# Mutating a helical minibinder against an ASCH domain protein

The starting design is a 67-residue minibinder that lays two helices against an ASCH domain-containing protein from Catellatospora methionotrophica. Every structure and change in binding here is computed from modelled interfaces, with nothing measured.

Target sequence: MHRMRLRPRWFDLLTTGHKTVEIRLHDERRAAVRLGDSITFSNTDTRQQTVAEVIGLRRFASFAAALDAIPTAAVAGPGADRATAEAELTATYSPADEAHHGVLAITMQVAAQMHPLS

Starting design: SELEIELAKLLRKAEIIINNTAHYAEIIAAAKGGGKELQIAIEDFIKDLKEFVETSKQIKETIKKLQ

Predicted structure:
């Protein structure tokens, strides 16, 4: 079981299905993520959780290379601007860390929440 | 049963792995991304294939336990 945090906007985009890709530094913790694993995402404000299945993994040398290959809308929602999304991602991580680790794009499928209707 | 649930999980994992492997094969065949991105894709393609082989072995072992 992997645990990751998302700010409310990204968490909401994930739960509504607009965000299907999460891009992170390929650090030691991200390197442990395998295809078919589950990630529990937590909303940093509400503490709500949702579980996503890892259905795709792709490494890149940089955030720019990842955004060249992955539609910005899949990462940041409909109408997202590439330059703004890239700036937000690179502001989180230093250029030295990016160069050292590279980047991991995680394609996710949110697990259906079962609520009995009987 | 526990074994039937385990088998379903392994089959799902195998499907996920092979789909991701096929994506890497398309990248490699197109030779996009130059030397670094191509090298990364080849490394991860091989890793996916190894994980698929291991998952396939686990599937066969689980089927034997159900028989």
């Amino acid at each position: 079981m992997h645990r990751m945090r998302l700010r409310p906007r990204w968490f909401d985009l994930l739960t509504t299905g607009h965000k299907t890709v999460e891009i992170r530094l390929h650090d030691e913790r991200r390197a442990a993520v395998r295809l078919g694993d589950s990630i529990t995402f937590s909303n940093t404000d509400t503490r709500q959780q949702t579980v996503a299945e890892v259905i795709g993994l792709r490494r890149f040398a940089s955030f720019a290379a990842a955004l060249d290959a992955i539609p910005t809308a899949a990462v940041a929602g409909p109408g997202a601007d590439r330059a703004t999304a890239e700036a937000e991602l690179t502001a989180t991580y230093s250029p030295a860390d990016e160069a050292h680790h590279g980047v991991l794009a995680i394609t996710m499928q949110v697990a259906a929440q079962m609520h009995p209707l009987s | 049963s526990e074994l039937e649930i385990e088998l379903a999980k392994l089959l799902r994992k195998a499907e996920i792995i092979i789909n991701n492997t096929a994506h890497y094969a398309e990248i490699i065949a197109a030779a996009k991304g130059g030397g670094k991105e191509l090298q990364i894709a080849i490394e991860d393609f091989i890793k996916d294939l190894k994980e698929f082989v291991e998952t396939s072995k686990q599937i066969k072992e689980t089927i034997k336990k159900l028989q």

The binder covers a stretch of target strand from E53 to F60 and the loop carrying R34 and L35. From helix 1, R12 pairs with the target's E53, I16 and I17 rest on L35, N20 and Y24 hydrogen-bond to the L57 backbone, and I27 leans on R58. From helix 2, E37 and I40 meet the target's F60 and A61, E43 and D44 form salt bridges with R59, and E51 pairs with R34.

## A41T+E51H

What do a threonine and a histidine on helix 2 do?

Prediction: The mutant ranks better and becomes the running best. T41 grazes the target's R58, where alanine had no steady contact. H51 gives up glutamate's salt bridge with R34 and brushes L35. Such light contacts don't explain the gain, and neither mutation can be credited alone.

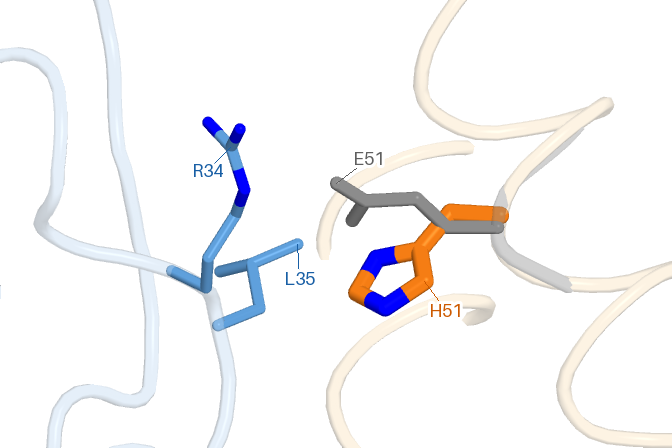
E51H near the target's R34 and L35, with the old side chain gray, the new one orange and target residues blue. Dashes in these pictures mark polar contacts in a single prediction; a bond that most other predictions lack is treated as absent in the text.

## E37I

How does isoleucine compare with glutamate at binder position 37?

Prediction: It ranks far worse. I37 still touches the target's F60 but cannot make glutamate's hydrogen bond to the A61 backbone. The binder's K36 also loses its packing on A61, and D44 its packing on R59. The hydrogen bond probably helps seat this end of helix 2.

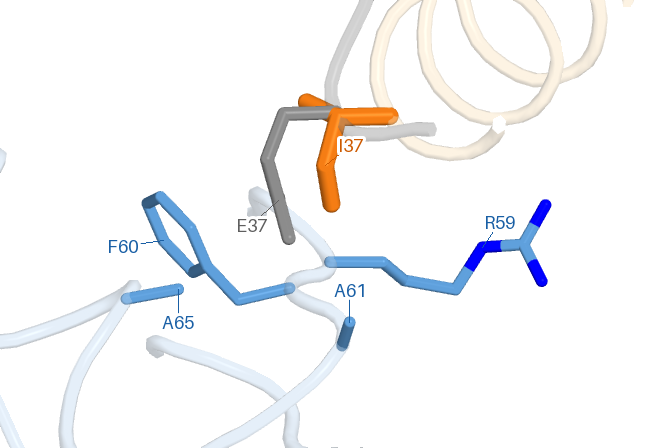
E37I with the target's R59, F60, A61 and A65.

## E43I+D48E

What if one helix 2 acid turns hydrophobic and another grows longer?

Prediction: The pair underperforms in silico. E48 reaches further onto the target's L35, but I43 has no steady contact where glutamate paired with R59. The binder's Y24 and D44 also lose packing on R58 and R59, respectively. The missing salt bridge is a plausible cause, though it isn't isolated.

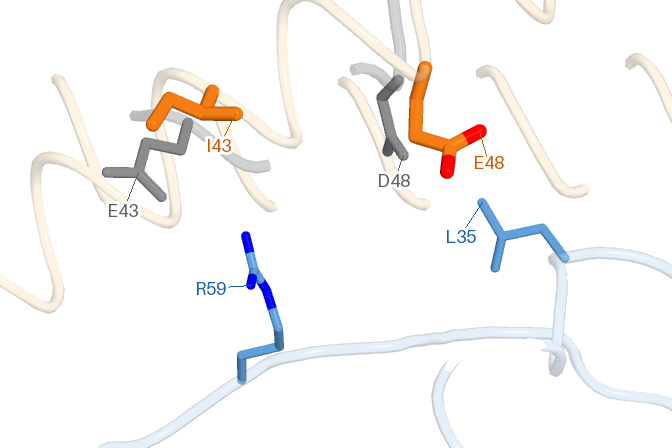
D48E and E43I with the target's L35 and R59.

## N20S

What happens with a smaller polar residue at position 20 of helix 1?

Prediction: By the model, this mutant is far less likely to bind. S20 keeps contact with the target's L35, but the hydrogen bond to the L57 backbone disappears, as does the binder's Y24 packing on R58. Serine is probably too short to reach the backbone as asparagine does.

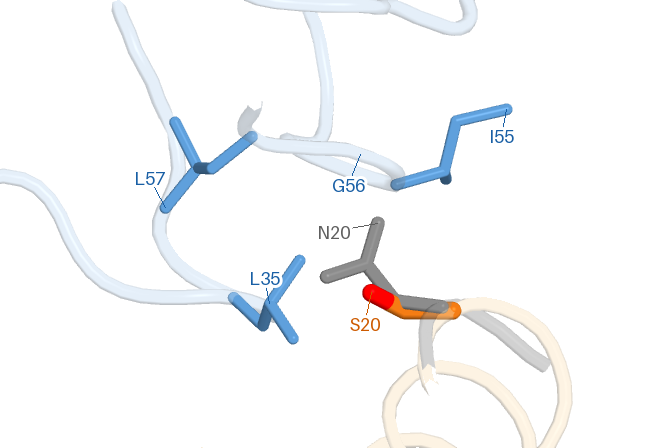
N20S with the target's L35, I55, G56 and L57.

## Y24L

How does leucine fare in place of the helix 1 tyrosine?

Prediction: Y24L outperforms the running best in silico and is carried forward. L24 still lies against the target's R58, though tyrosine's hydrogen bond to L57 is gone. The binder's N20 now packs on G56, E37 packs on A61, and D44 hydrogen-bonds to the R59 backbone, while K47 no longer sits near the like-charged R59. The smaller side chain may let both helices settle more snugly.

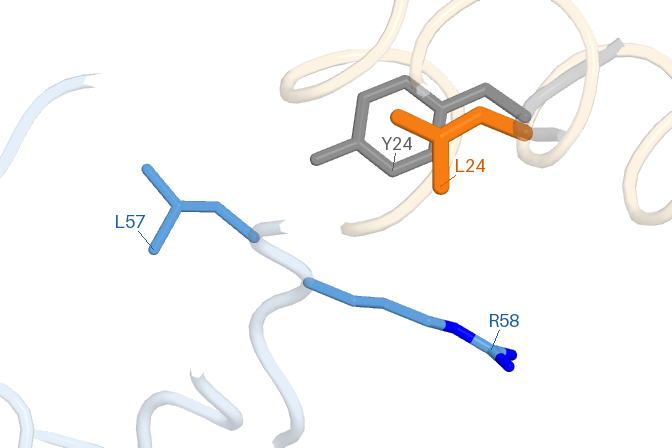
Y24L with the target's L57 and R58.

## E37K

What does reversing the charge at binder position 37 do?

Prediction: The mutant ranks far worse. Glutamate nestled against the target's F60, A61 and A65 and hydrogen-bonded to the A61 backbone. Lysine loses all that and brings a positive charge near R58, while the binder's K36 and I40 come off A61. Repulsion may contribute, but uncharged isoleucine also fared badly, pointing to the lost hydrogen bond.

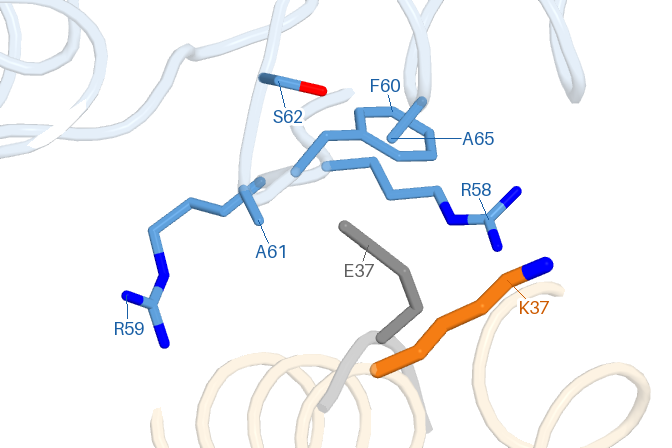
E37K with the target's R58, R59, F60, A61 and A65.

## K13R

Does it matter whether helix 1 carries lysine or arginine at position 13?

Prediction: The ranking is about the same, so K13 stays. Lysine only skims the target's L35, whereas arginine hydrogen-bonds to its backbone, touches G36 and forms a salt bridge with D37. Why these additions bring no gain is unclear.

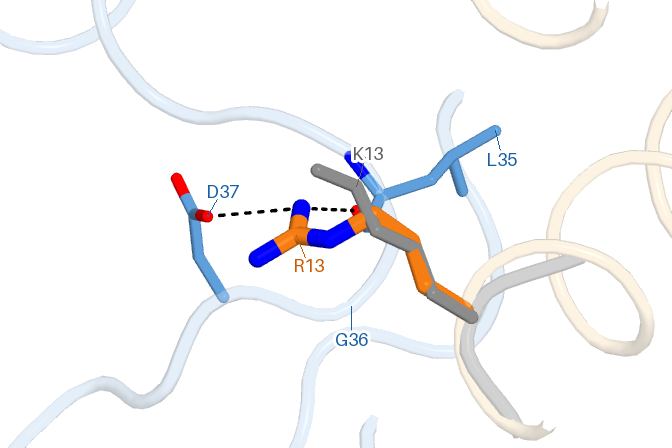
K13R with the target's L35, G36 and D37.

## F45Y

What comes of adding a hydroxyl to F45 on helix 2?

Prediction: The mutant is about as likely to bind, by the model, and is not kept. Neither ring makes steady contact with the target, which probably explains the indifference.

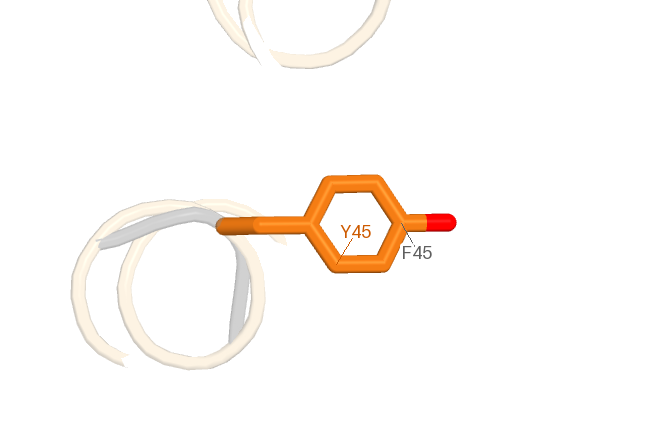
F45Y, with no target residue close enough to draw.

## H51D

How does aspartate compare with histidine at binder position 51?

Prediction: The two rank about level, and histidine remains. In the running best, H51 rests on the target's R34 and L35, while D51 only grazes R34. The binder's K47 gains contact with R34 and K36 loses A61. Close packing at position 51 seems dispensable.

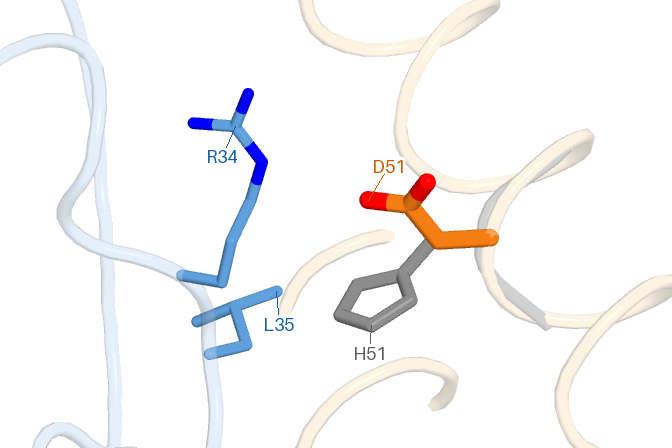
H51D with the target's R34 and L35.

## H51F

And phenylalanine at the same position?

Prediction: H51F underperforms by a wide margin in silico. The ring leaves the target's R34 to lie on L35, G36 and I55, and the pose shifts. The binder's K9 and K13 pick up contacts with Q109 and E53, respectively, but R12 loses both those partners and I16 comes off L35. The ring may draw the binder toward a hydrophobic patch at helix 1's expense.

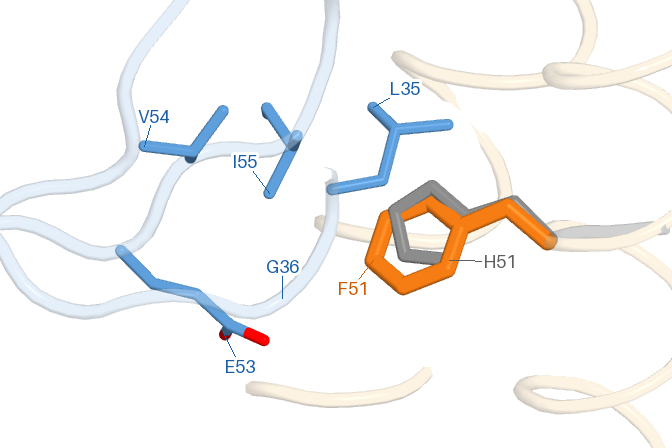
H51F with the target's L35, G36, E53, V54 and I55, the old binder overlaid on the new pose.

## D44Q+H51R

What follows when helix 2 loses an acid and gains an arginine?

Prediction: This mutant ranks far worse. D44 held the target's R59 through a salt bridge, packing and a backbone hydrogen bond, whereas Q44 only brushes L57 and R59. R51 hydrogen-bonds to the L35 backbone but presses against the like-charged R34. Either mutation could be responsible.

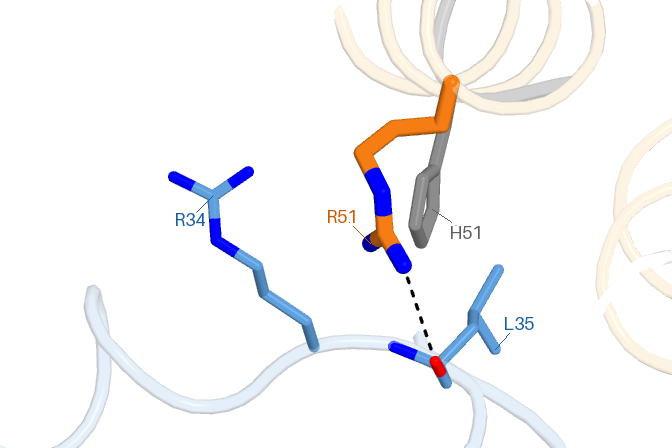
H51R with the target's R34 and L35.

## K13F+I27Y

How do two aromatic residues on helix 1 fare?

Prediction: By the model, binding becomes far less likely. K13 lightly touched the target's L35 and I27 rested on R58, but the mutant has no reliable placement from which to read new contacts. Either ring might crowd the interface.

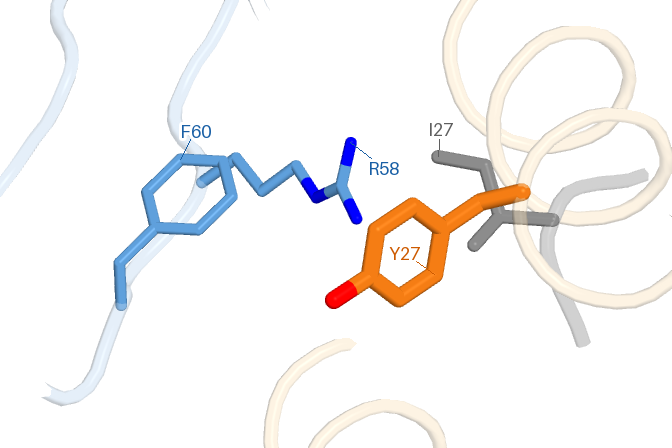
I27Y overlaid on the earlier design's pose, with the target's R58 and F60.

## N20V+I27Y

What about that tyrosine alongside valine at binder position 20?

Prediction: The combination ranks far worse, and its position on the target is uncertain. Valine's side chain cannot replace N20's hydrogen bond to the target's L57 backbone, which fits the serine result. However, I27Y also appears in the previous mutant, so the cause remains open.

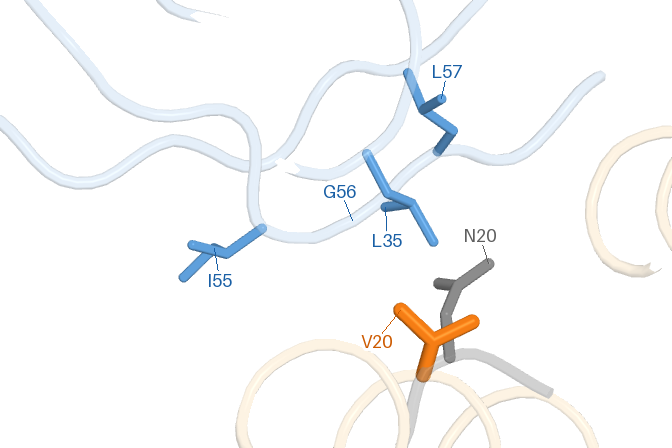
N20V with the target's L35, I55, G56 and L57.

## I40T

What does a smaller, polar residue do at position 40 of helix 2?

Prediction: I40T underperforms heavily in silico, and the model cannot place it with confidence. Isoleucine sat against the target's R59 and A61. Threonine keeps the branched shape but offers less hydrocarbon, suggesting that this spot needs nonpolar bulk.

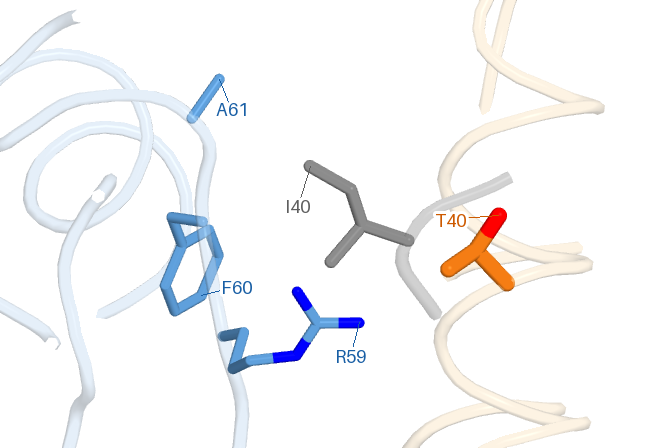
I40T overlaid on the earlier design's pose, with the target's R59, F60 and A61.

## R12F+E37R

What if binder position 12 turns aromatic and position 37 turns positive?

Prediction: The mutant is far less likely to bind, by the model, and no dependable pose emerges. Phenylalanine cannot reproduce R12's salt bridge with the target's E53 or its hydrogen bond to Q109. Arginine removes the E37 carboxylate, as earlier poorly ranked mutants did, so R12F's share is unknown.

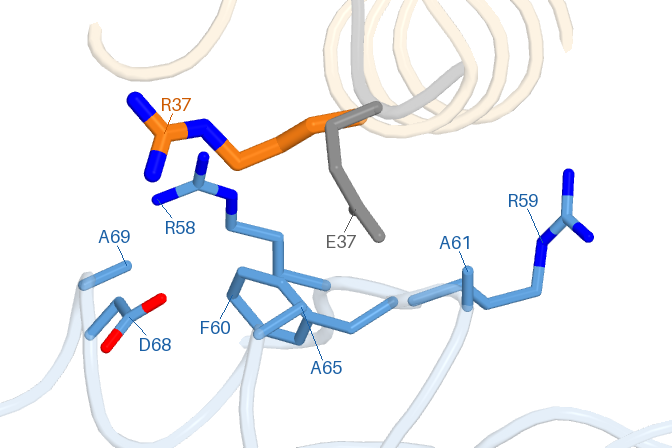
E37R overlaid on the earlier design's pose, with the target's R58, R59, F60, A61 and A65.

## F52Y

How does tyrosine compare with phenylalanine at position 52 of helix 2?

Prediction: The ranking is essentially unchanged, and the running best stands. Neither residue steadily touches the target, so the hydroxyl probably has little to affect.

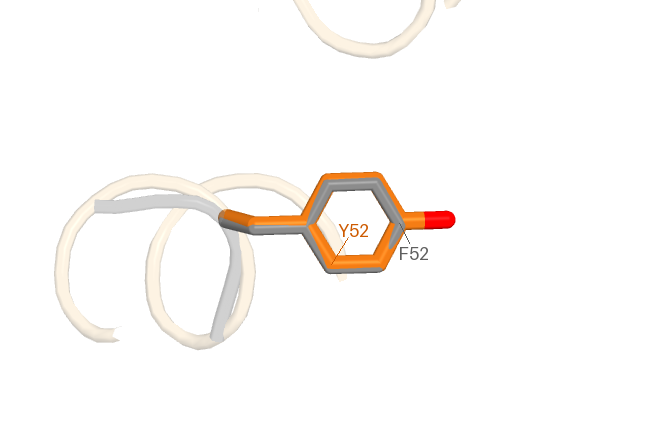
F52Y, with no target residue close enough to draw.

## The best design and what the target wants

The best design overall carries Y24L+A41T+E51H. It ranks better than the start, with a confidently predicted interface.

Final design: SELEIELAKLLRKAEIIINNTAHLAEIIAAAKGGGKELQITIEDFIKDLKHFVETSKQIKETIKKLQ

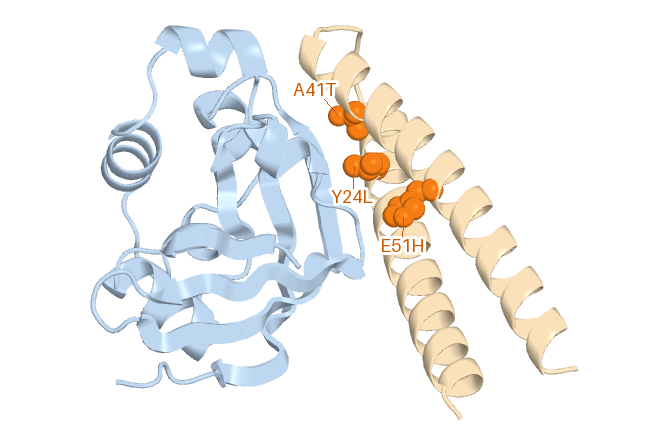
The final complex, with the target pale blue, the binder pale orange and side chains that differ from the start as orange spheres.

The predictions favor polar side chains that reach the target's backbone: the binder's N20 at L57 and E37 at A61. Around these they favor aliphatic packing, with I40 on the target's R59 and A61, and leucine rather than tyrosine at position 24 against R58. The binder's I16 and I17 cover L35, though neither was varied.

Keeping the binder's E43 and D44 opposite R59, R12 opposite E53, and I27 against R58 also looks sensible, but these were only changed in pairs. Position 51 accepts histidine or aspartate, and conservative swaps at 13, 45 and 52 make little predicted difference.

The predictions argue against replacing E37 with a hydrophobic or positive residue, shortening N20, making I40 small and polar, or putting phenylalanine at 51. Against this arginine-rich surface, they favor keeping the backbone hydrogen bonds from N20 and E37 and the nonpolar packing that supports them.